Interviewer: The target is a tail assembly chaperone from Oxalobacteraceae: MSNLKKYALIPTAVHQLRDGNDELMFADGADGKPDPTKPMNVHVFGPGTKVYAKAKAAQANRNMDRYKKKGKSDLSAEDQTKDTADFLAAVTDRFENIEVDELTDKALFMAVYSDLEVCFIPAQLDKLLSDTANFTKASPTA

The starting minibinder is: GLSPRTRRLLERSAREARELYRRALANPRVSPDVKQAARNAAELGDGLLAAIDDVTEEDVNNLAYYTEMIREILDS

A model of the two together, with the target as the first chain:
Amino acid sequence: MSNLKKYALIPTAVHQLRDGNDELMFADGADGKPDPTKPMNVHVFGPGTKVYAKAKAAQANRNMDRYKKKGKSDLSAEDQTKDTADFLAAVTDRFENIEVDELTDKALFMAVYSDLEVCFIPAQLDKLLSDTANFTKASPTA
Amino acid sequence: GLSPRTRRLLERSAREARELYRRALANPRVSPDVKQAARNAAELGDGLLAAIDDVTEEDVNNLAYYTEMIREILDS
């Protein structure tokens, strides 16, 4: 047993989405207005998990395959969007109060992360995932 | 799970990919495209090691192929 285990990163985080005005997002209630009891949340697996490691490996593999075929590492804007969406969908556990048609699971995640009209969503999740502080336990009491 | 031979191949390939990336970064004559490819190969190796229980023989063969490709480019 490692004596580092009490310092281990938390495996998942919950992030409530913010809109383009930096305001918290909620789904509408029955009255058609944002309902404070229905936050639009995303649950993601953090860098301390096998899910995250597999997603990073898959992303790296896709990029190497592209390089093998094209001789270039540069991604078009369209390819960059798809690559980001593929990675974020792979590390997304679930959504709360976020709907696109009748889509569920990976199809739902891909639809949201590929939608340029809500491009602030993948940007927020990239930022969340880049900072391990978001997956850190409170310090053990000395 | 991986055979002992394939596990050793994974470990060697991942270690070499990391070394090739370090070598690429140190050489200003290496193009940005090649540096990025070397980075991707090293990241693939690191990711496979971190999730080793779920790694397939094909995953390891791909890593080995990419590592050899980068080595050949840097040695040319």
């Amino acid at each position: 047993m490692s004596n580092l285990k009490k310092y281990a990163l938390i495996p998942t985080a919950v992030h409530q989405l913010r809109d383009g005005n930096d305001e918290l997002m909620f789904a509408d209630g029955a009255d058609g207005k944002p309902d404070p009891t229905k936050p639009m949340n995303v649950h993601v697996f953090g860098p301390g998990t096998k899910v995250y490691a597999k997603a990073k490996a898959a992303q790296a593999n896709r990029n190497m395959d592209r390089y093998k075929k094209k001789g270039k590492s540069d991604l078009s804007a369209e390819d960059q969007t798809k690559d980001t969406a593929d990675f974020l969908a792979a590390v997304t556990d679930r959504f709360e109060n976020i709907e696109v048609d009748e889509l569920t699971d990976k199809a739902l995640f891909m639809a949201v992360y590929s939608d340029l009209e809500v491009c602030f969503i993948p940007a927020q999740l990239d930022k969340l995932l880049s900072d391990t502080a978001n997956f850190t336990k409170a310090s053990p009491t000395a | 799970g991986l055979s002992p031979r394939t596990r050793r191949l994974l470990e060697r390939s991942a270690r070499e990919a990391r070394e090739l990336y370090r070598r690429a970064l140190a050489n200003p004559r290496v193009s940005p495209d090649v540096k990025q490819a070397a980075r991707n190969a090293a990241e693939l190796g690191d990711g496979l090691l971190a999730a080793i229980d779920d790694v397939t023989e094909e995953d390891v063969n791909n890593l080995a192929y990419y590592t050899e490709m980068i080595r050949e480019i840097l040695d040319s």

Designer: All structures and binding effects here are model predictions, and experiments might show otherwise.

Interviewer: Does D33E/A51V give the target a stronger partner than the starting design?

Designer: No, a far weaker one, as predicted. Binder D33 hydrogen-bonds to the target's loop at S73, and binder A51 rests against target K54. The variant has no reliable placement, so neither replacement can be singled out.

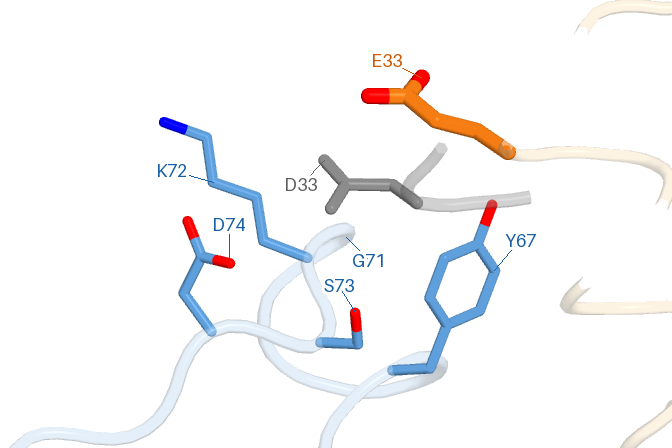
Binder D33E near target Y67, K72, S73 and D74, with the old side chain gray, the new one orange and target residues blue. These views use one predicted model apiece and draw its polar contacts as dashes; only those that persist from model to model count as bonds in the text.

Interviewer: Should N40D/A41M/L48W be considered a gain-of-binding variant?

Designer: No, it is predicted to lose binding heavily, and its position is uncertain. In the template, our running best, N40 lies against target N63 and M64, while A41 and L48 graze target M64 and A57. Added charge or bulk may not fit there.

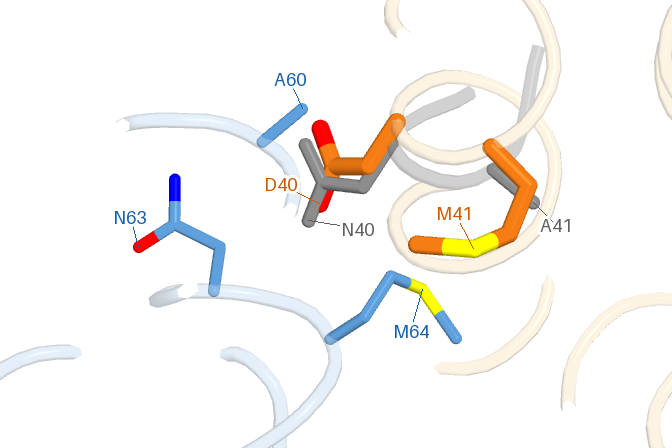
N40D/A41M laid onto the earlier pose, with target A60, N63 and M64.

Interviewer: Is Q36F bad news for binding?

Designer: No, the prediction is good news, and it becomes the template. Glutamine touches only target S73, while the ring also reaches N63. Binder N40 gains contact with target A60 and a hydrogen bond to N63, and binder D33 rearranges its bonding to S73. The broader side chain may help seat this stretch of helix 2.

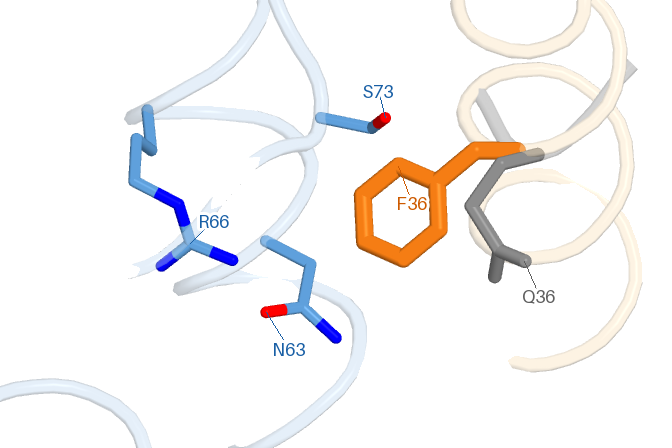
Q36F with target N63, R66 and S73.

Interviewer: Does A37M make a stronger partner?

Designer: No, a weaker one in the model. Both side chains meet target M64 and Y67, but binder D33 loses target K72 and a hydrogen bond to the S73 backbone, and binder A41 loses M64. Methionine is probably too long for this spot.

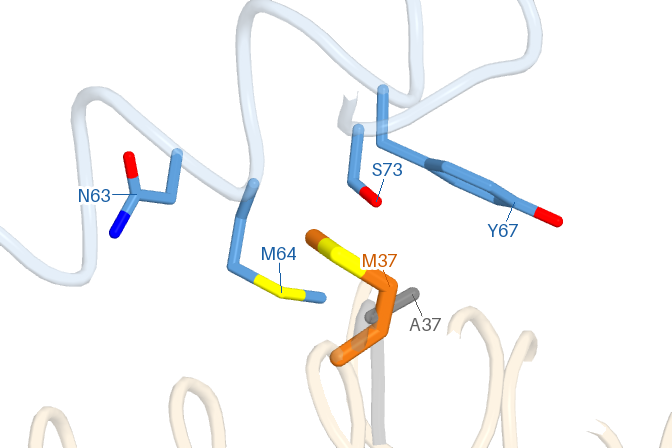
A37M with target N63, M64, Y67 and S73.

Interviewer: Does D54E gain binding?

Designer: No, computed binding is neutral, so the template stays. Either acid lies against target K54 and forms a salt bridge with it. The flexible lysine presumably accommodates both lengths.

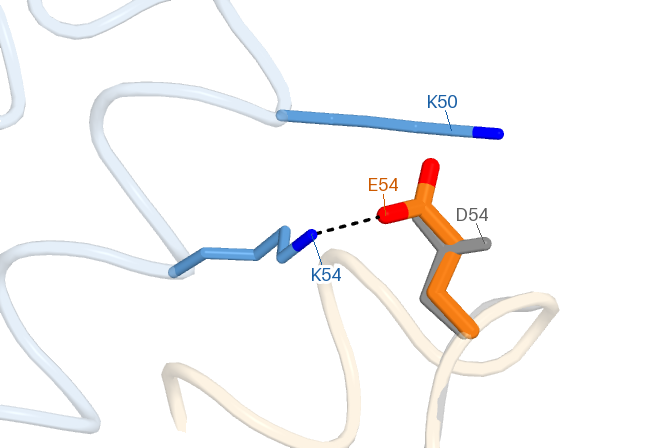
Binder D54E with target K50 and K54.

Interviewer: Is L48F bad news?

Designer: Yes, predicted binding falls. The ring presses on target A57, which leucine only brushes, and binder L44 gains target N61, but binder A41 loses M64. The extra bulk may shift the helix unfavorably.

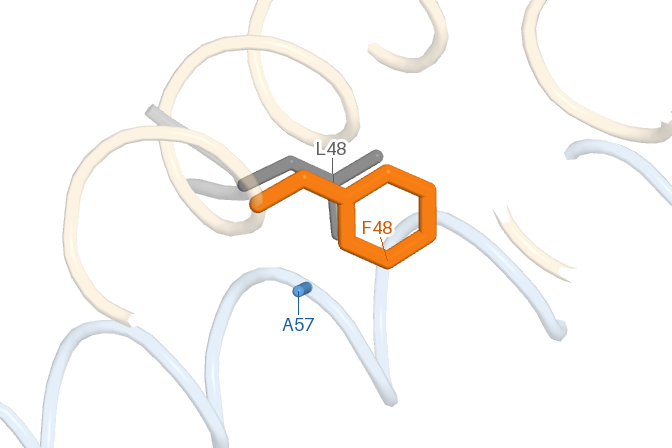
L48F with target A57.

Interviewer: Would V34I/F36P/A51Q give a stronger partner?

Designer: No, a much weaker one is predicted, with no dependable pose. Template V34 skims target Y67, F36 covers N63 and S73, and A51 meets K54. Proline tends to disrupt helices, making it a suspect, though its effect isn't isolated.

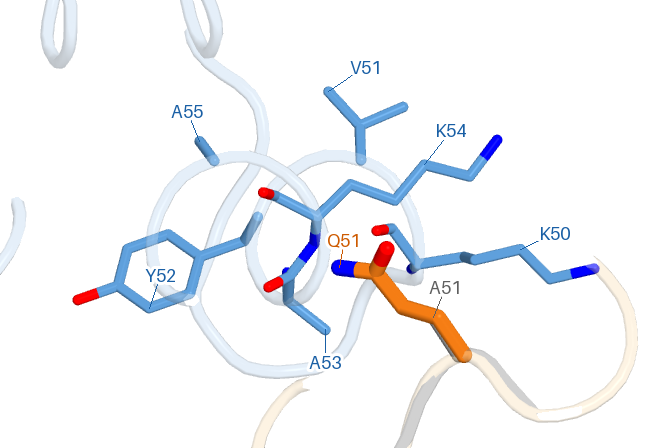
A51Q laid onto the earlier pose, with target K50, A53, K54 and their neighbors.

Interviewer: Is F36M/Y66H/I70K a gain-of-binding variant?

Designer: No, the model shows a large loss and cannot place it confidently. Besides removing the F36 ring, it changes binder Y66, which lies on target M64, and I70, which grazes it. More polar side chains may suit that greasy methionine poorly.

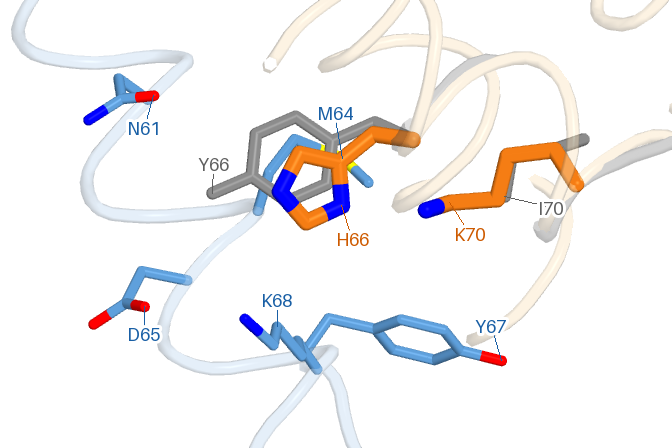
Y66H/I70K laid onto the earlier pose, with target N61, M64, Y67 and K68.

Interviewer: Does A51E/D54Y/Y66G spell trouble for binding?

Designer: Yes, serious trouble in the prediction, with no settled pose. It alters two binder contacts with target K54, removing the salt bridging acid, and takes the Y66 ring off target M64. Glycine may also loosen helix 3. Any of these could contribute.

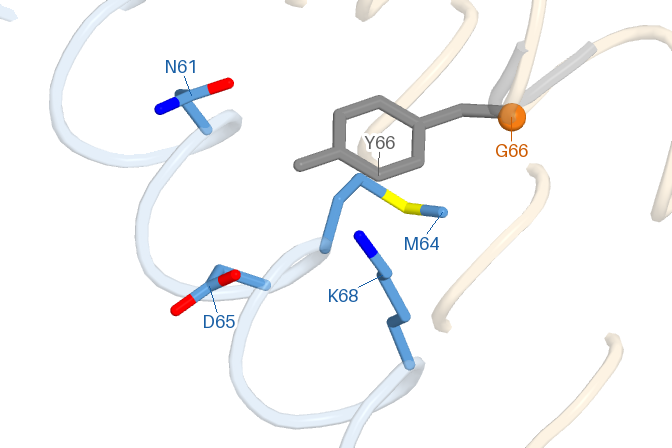
Y66G laid onto the earlier pose, with target N61, M64, D65 and K68.

Interviewer: Does A50V offer a stronger partner?

Designer: No, an equivalent one by prediction, and it isn't kept. Valine turns a faint touch on target A53 into a firm one, apparently too small an addition to matter.

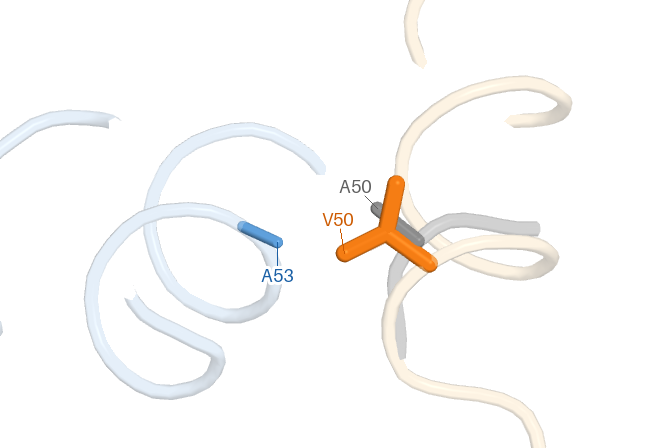
A50V with target A53.

Interviewer: Does V34A/M69W gain binding?

Designer: No, it loses modelled binding. Binder position 34 stays at the fringe of target Y67. Binder M69 lies against Y67, and tryptophan extends to M64 and K68 too. Those wider contacts don't explain the loss.

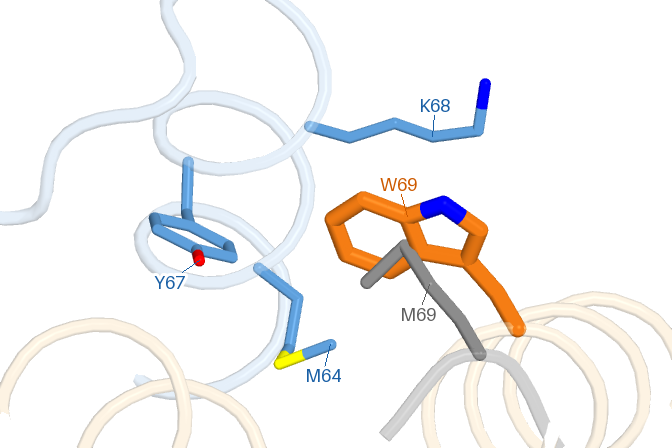
M69W with target M64, Y67 and K68.

Interviewer: Is N40Q/L44M bad news?

Designer: No, the prediction is neither good nor bad, so the template stands. Binder Q40 keeps the hydrogen bond to target N63 but gives up A60, and position 44 moves from target A57 to N61. Binder L48, Y66 and M69 gain contacts while A41 loses M64, so the changes may cancel.

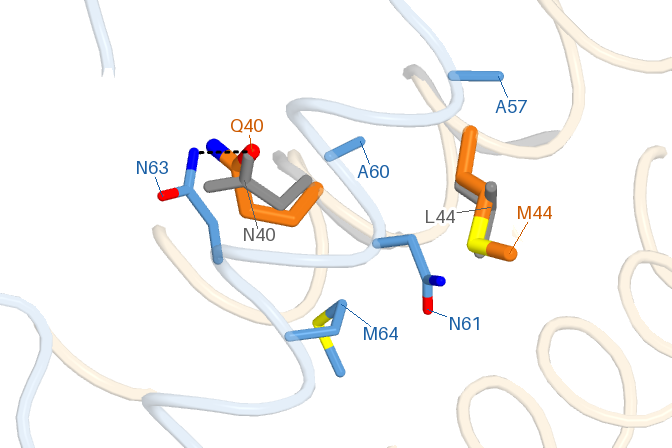
N40Q/L44M with target A57, A60, N61, N63 and M64.

Interviewer: Does E43Q make a stronger partner?

Designer: No, its predicted binding is equivalent, and it is left out. Acid and amide alike hardly reach target A60, so the charge seems unimportant in this template.

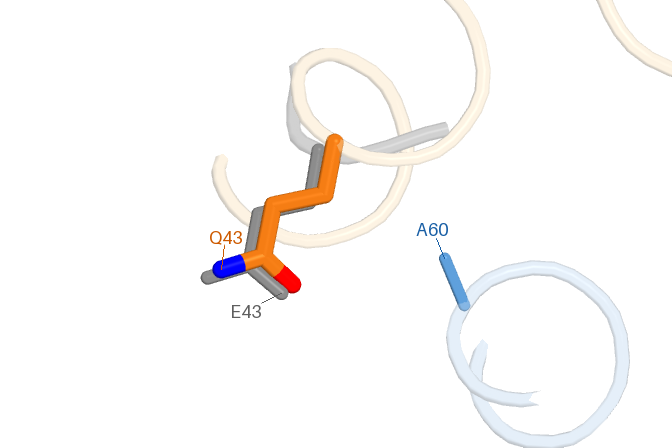
E43Q with target A60.

Interviewer: Should L44M/D59E/I73K count as a gain-of-binding variant?

Designer: Yes, it gains predicted binding and becomes the template. Binder D59 has no steady partner, but the longer glutamate forms a salt bridge with target K54. Binder M44 again trades target A57 for N61, and position 73 still just skims Y67. Binder L48 settles on A57, and Y66 and D54 gain hydrogen bonds to N61 and K54, though A41 leaves M64. Since L44M also appears in a neutral pair, the salt bridge is a plausible cause, but it isn't tested alone.

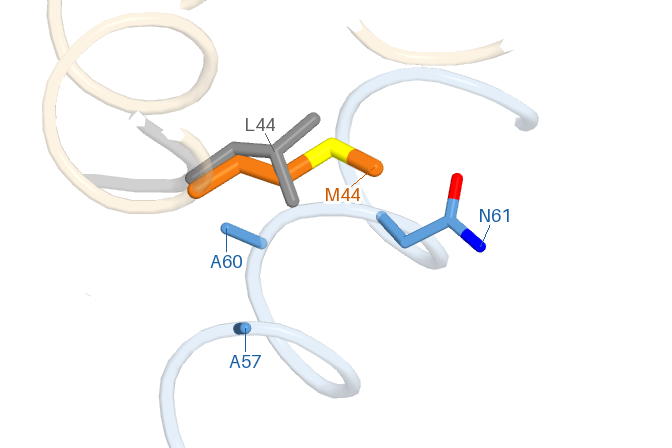
L44M with target A57, A60 and N61.

Interviewer: Is A37V/G47N bad news?

Designer: No, it's good news in the model, and both carry forward. Valine keeps alanine's contacts with target M64 and Y67. Glycine scarcely reaches target A53 and A57, whereas asparagine lies against both and K56. Binder D33, A41 and M44 pick up target Y67, M64 and A57 respectively, while Y66 loses its bond to N61 and I70 loses M64. Modest growth may fill gaps without crowding, though the two replacements share the credit.

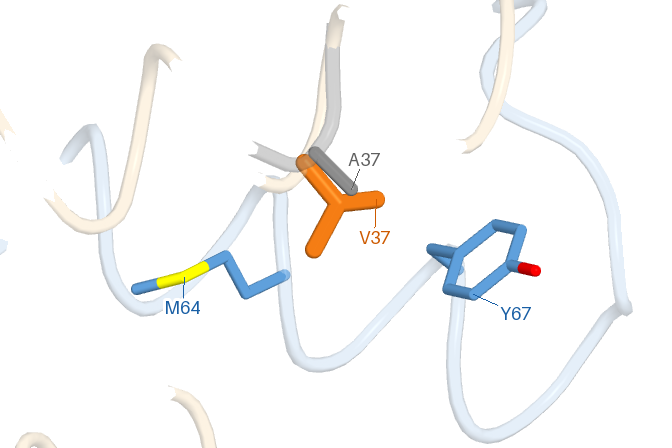
A37V with target M64 and Y67.

Interviewer: Does F36E give a stronger partner?

Designer: No, an equivalent one is expected, so phenylalanine stays. Glutamate keeps target S73 but loses N63. Binder E43 gains a salt bridge to target K56, which may compensate.

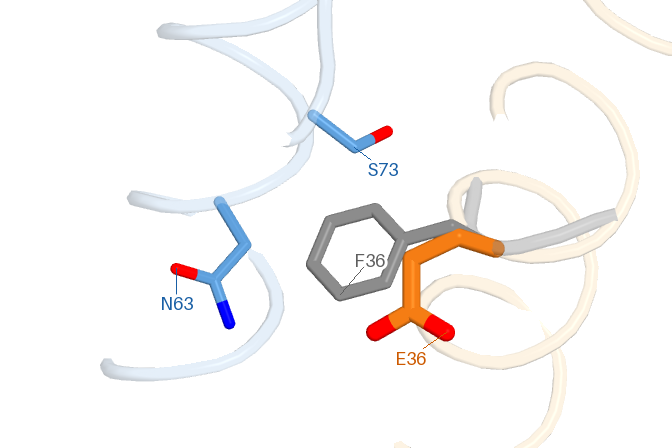
F36E with target N63 and S73.

Interviewer: Does F36Q gain binding?

Designer: No, predicted binding is neutral, and the template is unchanged. Glutamine keeps only target S73, and binder N40 loses its hold on N63. This reverses an earlier gain without a clear cost, so the ring may matter less after the intervening replacements.

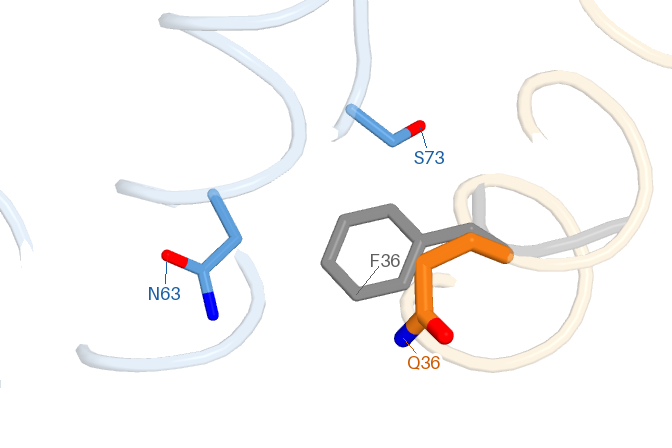
F36Q with target N63 and S73.

Interviewer: Which design comes out best?

Designer: The one with Q36F/A37V/L44M/G47N/D59E/I73K, which has a confident modelled interface and is predicted to bind far better than the start: GLSPRTRRLLERSAREARELYRRALANPRVSPDVKFVARNAAEMGDNLLAAIDDVTEEEVNNLAYYTEMIREKLDS

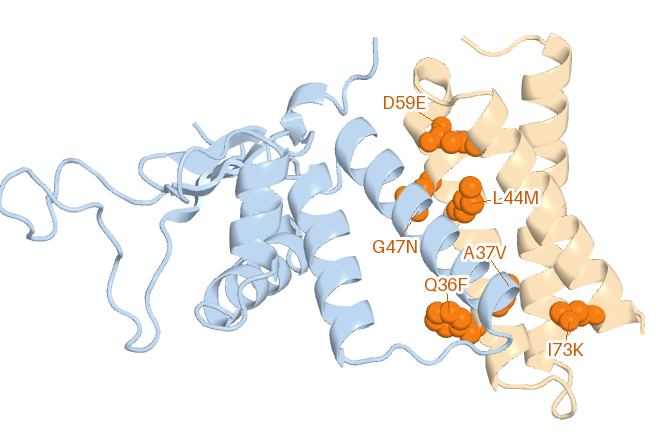
The final complex, with the target pale blue, the binder pale orange and side chains that differ from the start as orange spheres.

Interviewer: What does this target want from a binder?

Designer: The predictions favor nonpolar cover for target M64 and Y67: compact side chains at binder positions 37 and 41, with Y66 and M69 from helix 3. Binder M44, N47 and L48 follow the target helix around A57. Polar groups complete the fit, with binder D33 bonding to target S73, N40 to N63 and Y66 to D65, while the acids D53 and E59 pair with target K50 and K54. Phenylalanine helps at binder position 36 early on, but glutamine or glutamate serves about as well in the final design.

The predictions disfavor methionine at binder position 37 and phenylalanine at 48. Proline in helix 2, tryptophan at 48 or 69, and replacing A51 or Y66 also warrant caution, though those appear only in combinations. Extra contact alone is no guarantee of better predicted binding.